# Side-chain edits in a minibinder against a probable molybdenum cofactor guanylyltransferase

The target, a probable molybdenum cofactor guanylyltransferase from Paenibacillus, is represented by this sequence: MLTGAILAGGQSRRMGGRHKGLLPFVNESIVERQIRTMKQLCAEVILVTNDPRSFLPILGSSIRIITDYIPGKGPLSGMHAALTLATHSDIWVVGCDMPLISSTVAEQLWKVKRERRSAAAIPSAAGKLHPLHGVYDKRSAGEIEKLLDIKEYRVMTFLNRICYYGVDTQQLEQTDEQLSCVTNVNTPEEYERILSLYDAASASQT

The starting design is a minibinder of 73 residues: GDRDRDRDKKFKKRKKFLKYLIKQQAETIVDLLKIAKEKAEEDGKKTYEEYAKEYIKIALKNFKDSLSYVPKQ

This is the structural model for those sequences.
Amino acid sequence: MLTGAILAGGQSRRMGGRHKGLLPFVNESIVERQIRTMKQLCAEVILVTNDPRSFLPILGSSIRIITDYIPGKGPLSGMHAALTLATHSDIWVVGCDMPLISSTVAEQLWKVKRERRSAAAIPSAAGKLHPLHGVYDKRSAGEIEKLLDIKEYRVMTFLNRICYYGVDTQQLEQTDEQLSCVTNVNTPEEYERILSLYDAASASQT
Amino acid sequence: GDRDRDRDKKFKKRKKFLKYLIKQQAETIVDLLKIAKEKAEEDGKKTYEEYAKEYIKIALKNFKDSLSYVPKQ
Repeated sequence: MLTGAILAGGQSRRMGGRHKGLLPFVNESIVERQIRTMKQLCAEVILVTNDPRSFLPILGSSIRIITDYIPGKGPLSGMHAALTLATHSDIWVVGCDMPLISSTVAEQLWKVKRERRSAAAIPSAAGKLHPLHGVYDKRSAGEIEKLLDIKEYRVMTFLNRICYYGVDTQQLEQTDEQLSCVTNVNTPEEYERILSLYDAASASQT
Repeated sequence: GDRDRDRDKKFKKRKKFLKYLIKQQAETIVDLLKIAKEKAEEDGKKTYEEYAKEYIKIALKNFKDSLSYVPKQ
């Protein structure tokens, strides 16, 4: 069984005073879209945040919402919370700024992780690793904790300490590179561009 | 020795996290009560008391779930 984990850490409100995960994407928020997508594959979904008041009125009790104990220090502490509290051994971890996550890609990553008996399977696109959208082993929480104890917060430092496989996911995504499952929304301009491209692609399929 | 220092570090870490969670819970409940009032006024589907009750239940569930994430070393 697979756990889905959405990292929505910090109180960062970089897009008009709203949490990035609550930006509208078509008829729902990014996080609501991610939850719907994750439920296609995962038996459990966890959202990690230090701002539960922003998510509780919208998400209710439909998922587990947990607190990251090292607020504002990037995704590694949120990963530690998710891996520690997940009920299943395999955890699909995404950032809340990724509107286009793919359960098809996650299922392939999960298959590779099991076949290779690795600590993680990480999407690779155009020679770049994308640690957020990877499938991780719950047992790696101990390595994360060691790094957090010495105030090391970089995800790549964590990856360099575990056995992982980079998995080429481009063939699975037969879409515009800008509409990839690992695409992040970091600025209002990126948000508007990606939404426009998505609307155009969706219209052409009808 | 080193065992005593490790035990003291663990206790302080747990205490710090528990204090953080308690503060977060208090702030969350205060904010959710404000949101409950606003939502009752905006949509009229439920009373303030009904929204507040619902939000407090959800906040307590999240607090309980987060308590199980107490650092262990």

The binder lays two helices across the site. At one end, the target presents a helical patch of Pro52, Arg53, Leu56 and Pro57. The middle is a strand running into a loop that carries Thr67 and Tyr69, and beyond it lie the target's His80, Ala81, Thr84 and Leu85. Both chains have a tyrosine at position 69, and the two touch.

All structures here are predictions, and every verdict on binding rests on their computed scores, not on measurement. Each mutant is compared with the baseline, the best design up to that point.

## Asn62His

Asn62His, in the binder's second helix, comes out ahead in the prediction. The asparagine touches only target Leu56, whereas histidine also reaches Pro52, Ile65 and Ile66 and forms a hydrogen bond with Thr67. The larger side chain probably fills this mostly nonpolar space better while offering the threonine a polar partner. The edit enters the baseline.

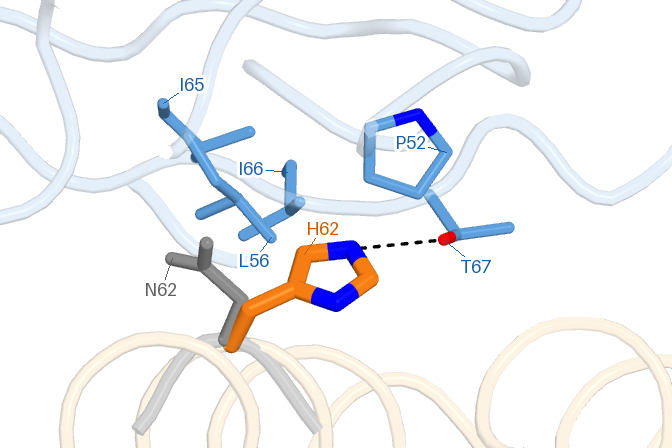
Asn62His beside target Pro52, Leu56, Ile65, Ile66 and Thr67, with the old side chain in gray, the new one in orange and target residues in blue. Dashes in these pictures mark polar contacts in a single prediction; a bond that most other predictions lack is treated as absent in the text.

## Asp65Glu

Asp65Glu scores about level with the baseline, which stays as it is. Either acid at this second-helix position forms a salt bridge with target Arg64, so the pairing appears to tolerate an extra methylene group without profiting from it.

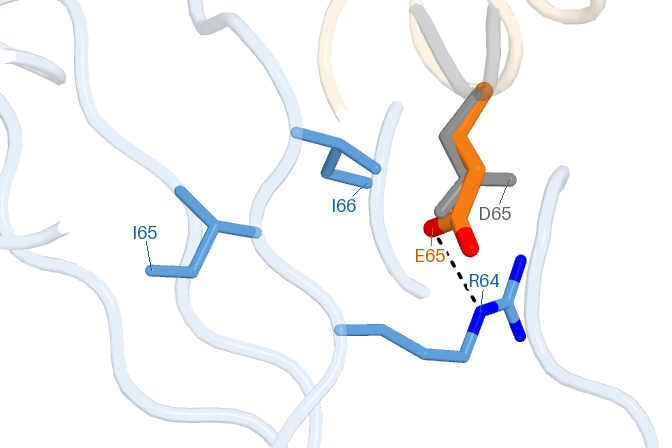
Asp65Glu with target Arg64, Ile65 and Ile66.

## Ser66Leu

Ser66Leu brings a large predicted loss and is discarded. From the second helix, serine makes a hydrogen bond to the backbone of target Thr67. Leucine rests against target Ile66 and Thr67 but cannot supply that bond. It may be covering a polar backbone group without satisfying it, in a space better suited to a small residue.

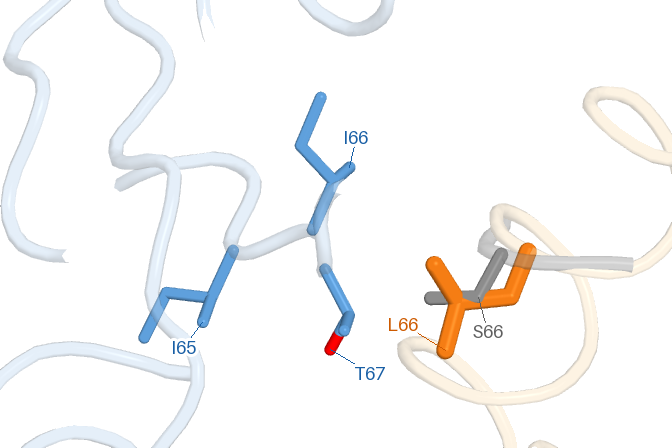
Ser66Leu with target Ile65, Ile66 and Thr67.

## Tyr55Gln

The Tyr55Gln mutant is inferior by the score and is not kept. The tyrosine, in the second helix, lies against target Pro57, while glutamine finds no lasting contact. Aromatic rings pair well with proline rings, and losing that pairing is the likely cost. Binder Glu27 gains a salt bridge to target Arg53 as binder Asp31 loses its packing there, but this does not make up the difference.

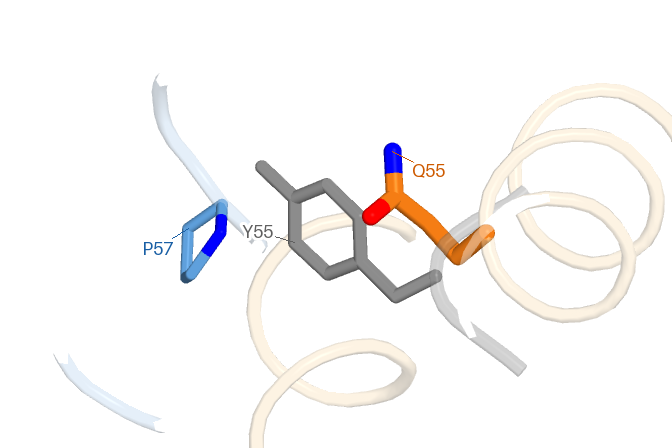
Tyr55Gln next to target Pro57.

## Asp65Thr

Asp65Thr scores below the baseline, so aspartate remains. Threonine gives up the salt bridge to target Arg64 and touches target Ile66 instead. Since glutamate is tolerated here, the negative charge seems to matter more than the exact length of the side chain.

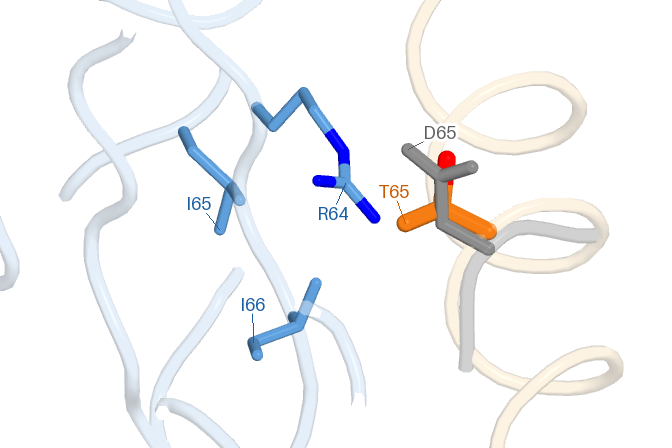
Asp65Thr with target Arg64, Ile65 and Ile66.

## His62Glu

His62Glu comes out behind in the prediction and is set aside. Glutamate retains the hydrogen bond to target Thr67 and the contacts with Pro52, Leu56 and Ile65, losing only Ile66. With so much preserved, a plausible cause is the cost of stripping water from a charged group among nonpolar neighbours.

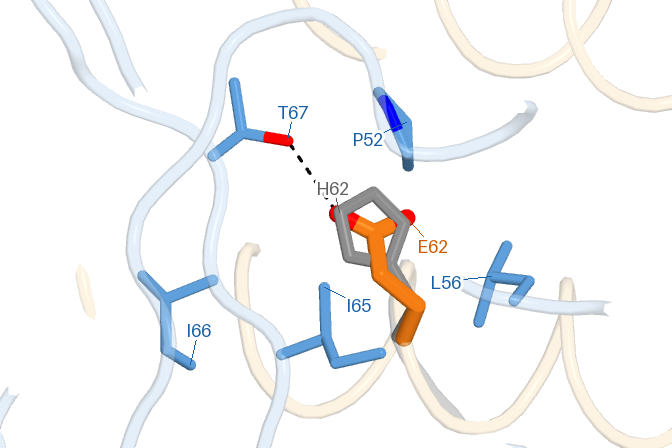
His62Glu among target Pro52, Leu56, Ile65, Ile66 and Thr67.

## Leu21Glu

With Leu21Glu, in the first helix, the design scores far below the baseline, and leucine is retained. Leucine sits against target Thr67, whereas glutamate forms a hydrogen bond with target Tyr69. Thr67 also loses its hydrogen bond with binder Gln24, although it gains one with binder Ser66. The new polar contacts apparently cannot compensate for replacing nonpolar cover with a charge at the centre of the interface.

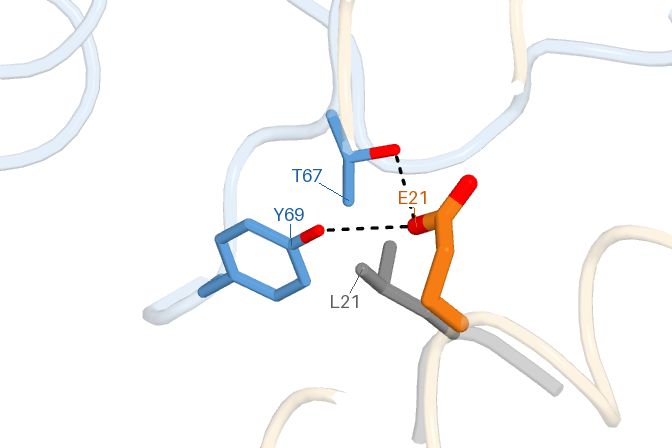
Leu21Glu with target Thr67 and Tyr69.

## His62Pro

His62Pro gives a predicted loss and is not adopted. Proline touches target Leu56 and Ile65 but forfeits Pro52, Ile66 and the hydrogen bond to Thr67. It also lacks the backbone amide hydrogen on which a helix relies, so strain in the second helix may add to the effect of its short reach.

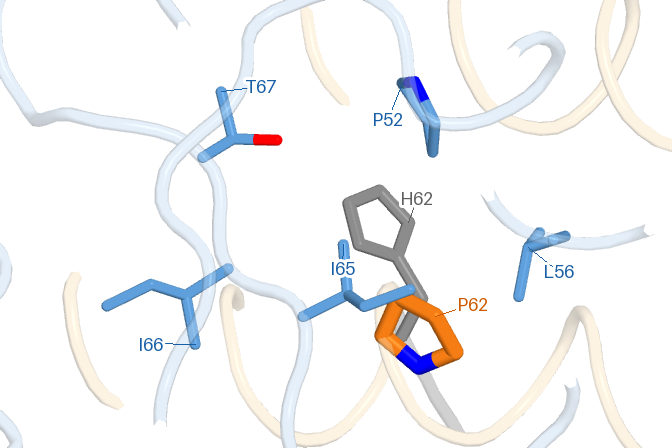
His62Pro among target Pro52, Leu56, Ile65, Ile66 and Thr67.

## Tyr55Arg

Tyr55Arg is inferior by the score, leaving the baseline unchanged. Like glutamine, arginine loses target Pro57 and has no persistent partner. Contacts shift elsewhere too: among other changes, binder Glu27 pairs with target Arg53, while binder Lys13 loses its salt bridge to target Asp149 and binder Gln24 its hydrogen bond to target Thr67. Both replacements suggest that a flexible polar chain is a poor substitute for the ring.

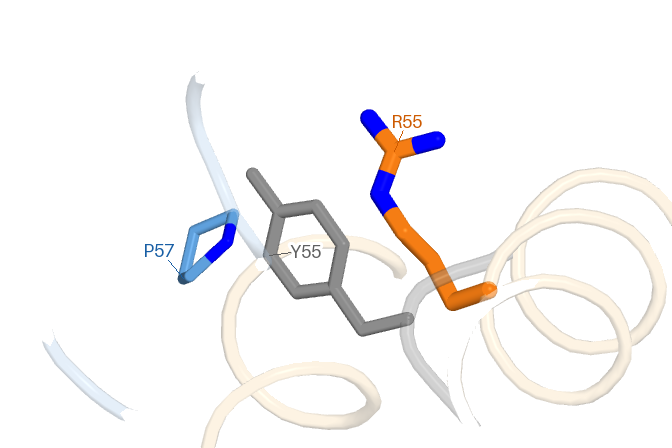
Tyr55Arg next to target Pro57.

## Ile58Tyr

Ile58Tyr yields a predicted gain and joins Asn62His in the baseline. Isoleucine, in the second helix, meets target Leu56 and Gly60. Tyrosine keeps both and extends to Ser61, and binder Thr28 picks up target Pro52. Glycine leaves the loop backbone exposed, and a broad, flat ring probably covers that surface better than a short branched chain.

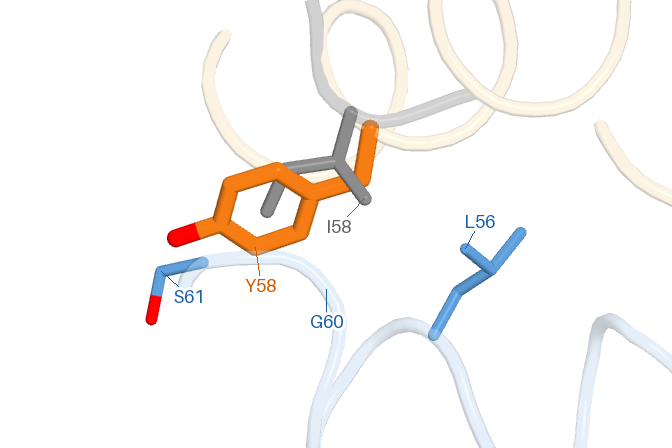
Ile58Tyr with target Leu56, Gly60 and Ser61.

## Phe11Glu

Phe11Glu leaves the prediction essentially unchanged and is not carried forward. Neither residue at this first-helix position stays in contact with the target, which presumably explains why so drastic a chemical change matters so little.

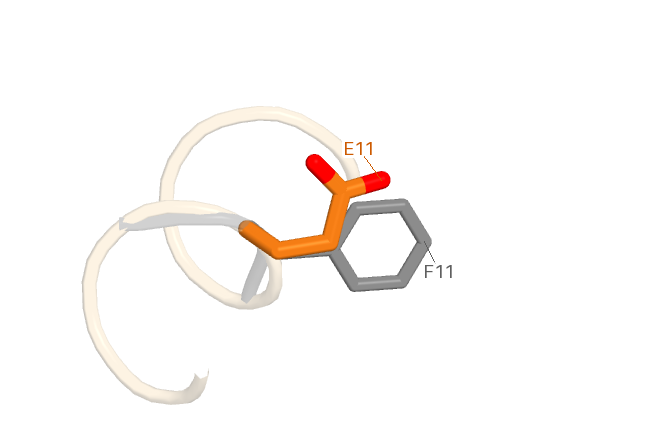
Phe11Glu, with no target residue near enough to be drawn.

## Gln73Leu

The Gln73Leu mutant is superior by the score and becomes the baseline. Glutamine, in the loop at the binder's C-terminus, has no stable hold on the target. Leucine settles against target Tyr69, and the neighbouring binder Lys72 now meets target Thr84. A nonpolar side chain on the aromatic ring may help to anchor this end of the chain.

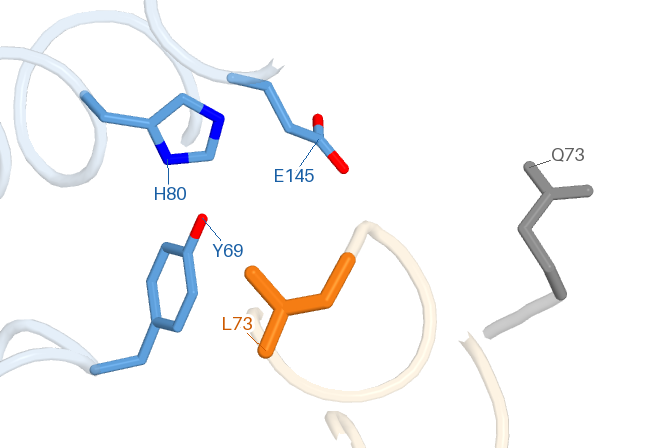
Gln73Leu with target Tyr69, His80 and Glu145, the old binder superimposed on the new pose.

## Gln24Tyr

Gln24Tyr comes out behind the baseline and is dropped. From the first helix, glutamine touches target Pro52 and Thr67 and forms a hydrogen bond with the latter. Tyrosine maintains none of these contacts. The position seems to suit a slender, flexible polar chain better than a bulky ring.

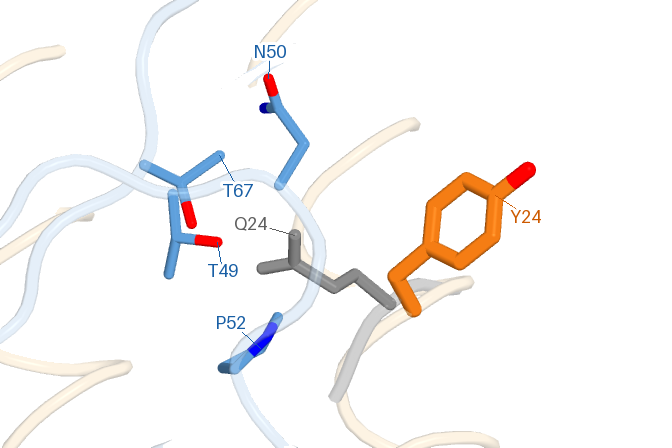
Gln24Tyr with target Thr49, Asn50, Pro52 and Thr67.

## Lys72Leu

Lys72Leu produces neither a clear gain nor a clear loss in the prediction, so lysine stays. Both residues contact target Thr84 from the end of the second helix. The hydrocarbon part of lysine probably does what leucine does, with little contribution from the charge.

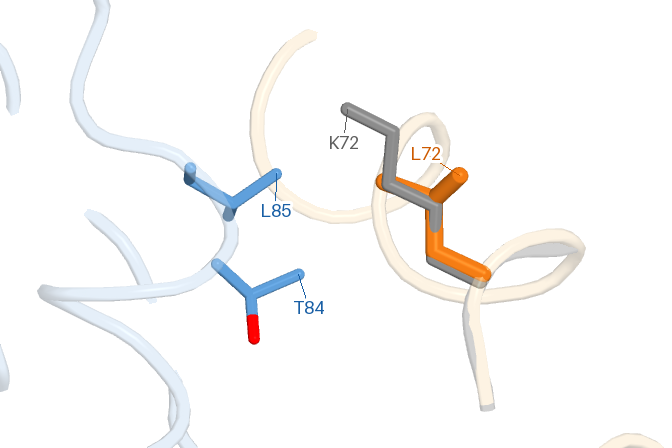
Lys72Leu beside target Thr84 and Leu85.

## His62Gln

His62Gln scores on a par with the baseline, which keeps histidine. Glutamine preserves the contacts with target Pro52, Leu56 and Ile65 and the hydrogen bond to Thr67, but not the contact with Ile66. Elsewhere, binder Gln24 gains a hydrogen bond to the backbone of target Asn50, and binder Thr28 leaves target Pro52.

Glutamate makes the same direct contacts as glutamine yet scores below histidine. Although the baselines differ, this points to its charge, more than the missing Ile66 contact, as the drawback.

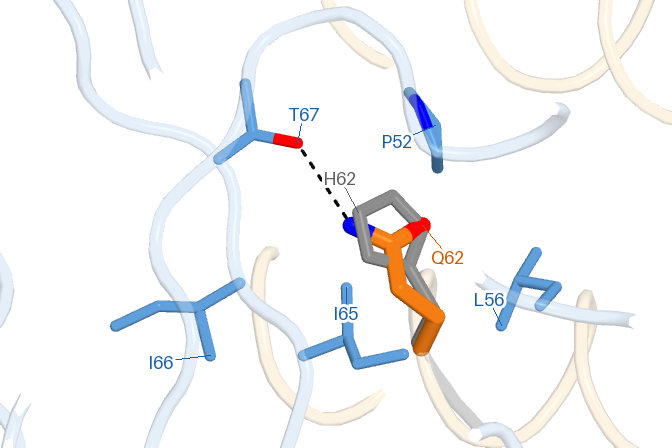
His62Gln among target Pro52, Leu56, Ile65, Ile66 and Thr67.

## Tyr58Phe

Tyr58Phe is roughly equal to the baseline by the score, and tyrosine is kept. Phenylalanine covers the same target residues, Leu56, Gly60 and Ser61. The hydroxyl therefore appears dispensable, and the advantage over isoleucine most likely belongs to the ring.

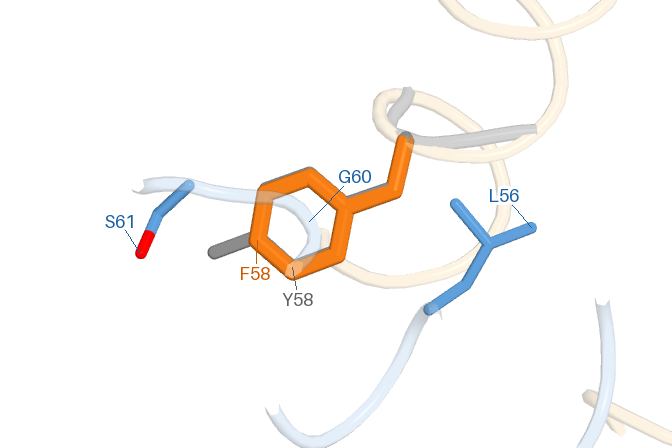
Tyr58Phe with target Leu56, Gly60 and Ser61.

## Leu32Tyr

Leu32Tyr results in a predicted loss and is not taken up. Leucine, in the first helix, lies against target Arg53 and Pro57. Tyrosine keeps both, adds Leu56 and forms hydrogen bonds to the backbone of Pro52 and Arg53.

The wider interface changes as well. Binder Gln24 and Lys61 gain contacts, but binder Tyr20 loses its hydrogen bond to target Asn50, and binder Thr28 and Ile35 part from target Pro52 and Pro57, respectively. The ring may displace the first helix, though these mixed changes do not clearly explain the result.

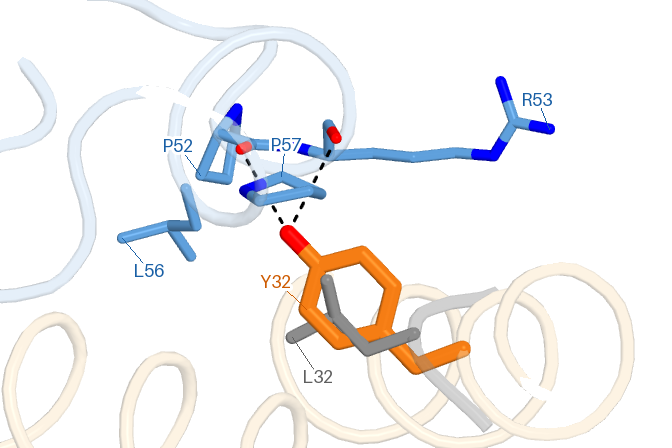
Leu32Tyr with target Pro52, Arg53, Leu56 and Pro57.

## Asn62His + Ile58Tyr + Gln73Leu

The best design of the series carries Asn62His + Ile58Tyr + Gln73Leu. It scores far above the starting design, and its interface is predicted with confidence.

Its sequence is: GDRDRDRDKKFKKRKKFLKYLIKQQAETIVDLLKIAKEKAEEDGKKTYEEYAKEYIKYALKHFKDSLSYVPKL

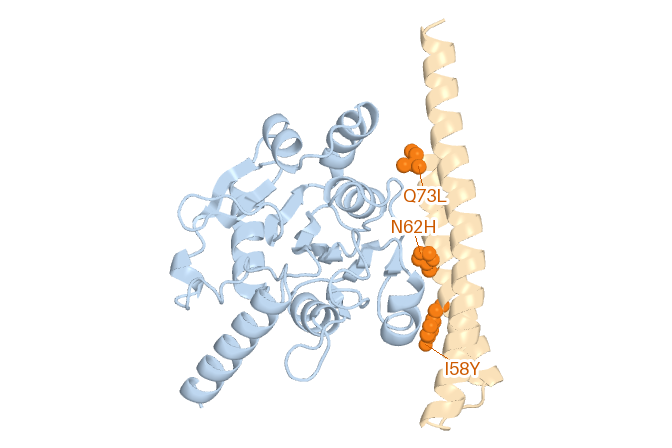
The whole final complex, with the target in pale blue, the binder in pale orange and the side chains of Asn62His + Ile58Tyr + Gln73Leu as orange spheres.

## What the predictions favor against this target

The most sensitive positions tested surround target Thr67. Here the predictions favor a nonpolar residue at binder position 21, a small hydrogen-bonding serine at 66 and glutamine at 24. Position 62 does best with histidine or glutamine, which can reach Thr67 and bond to it without carrying a charge.

Around this centre, the favored binder has aromatic rings at 55 and 58, facing target Pro57 and the Gly60 loop. It also has leucine at 32, an acid at 65 for target Arg64, and leucine at 73 for target Tyr69. Positions 11 and 72 tolerate the replacements tried. Binder Lys13, Phe17, Tyr20, Thr28, Asp31, Ile35 and Tyr69 also line the modelled interface, but no edit tests their importance.

The predictions argue against glutamate at 21 or 62, proline at 62, leucine at 66, tyrosine at 24 or 32, flexible polar chains at 55 and removal of the charge at 65. They favor added contact where it leaves the existing hydrogen bonds and nonpolar packing in place.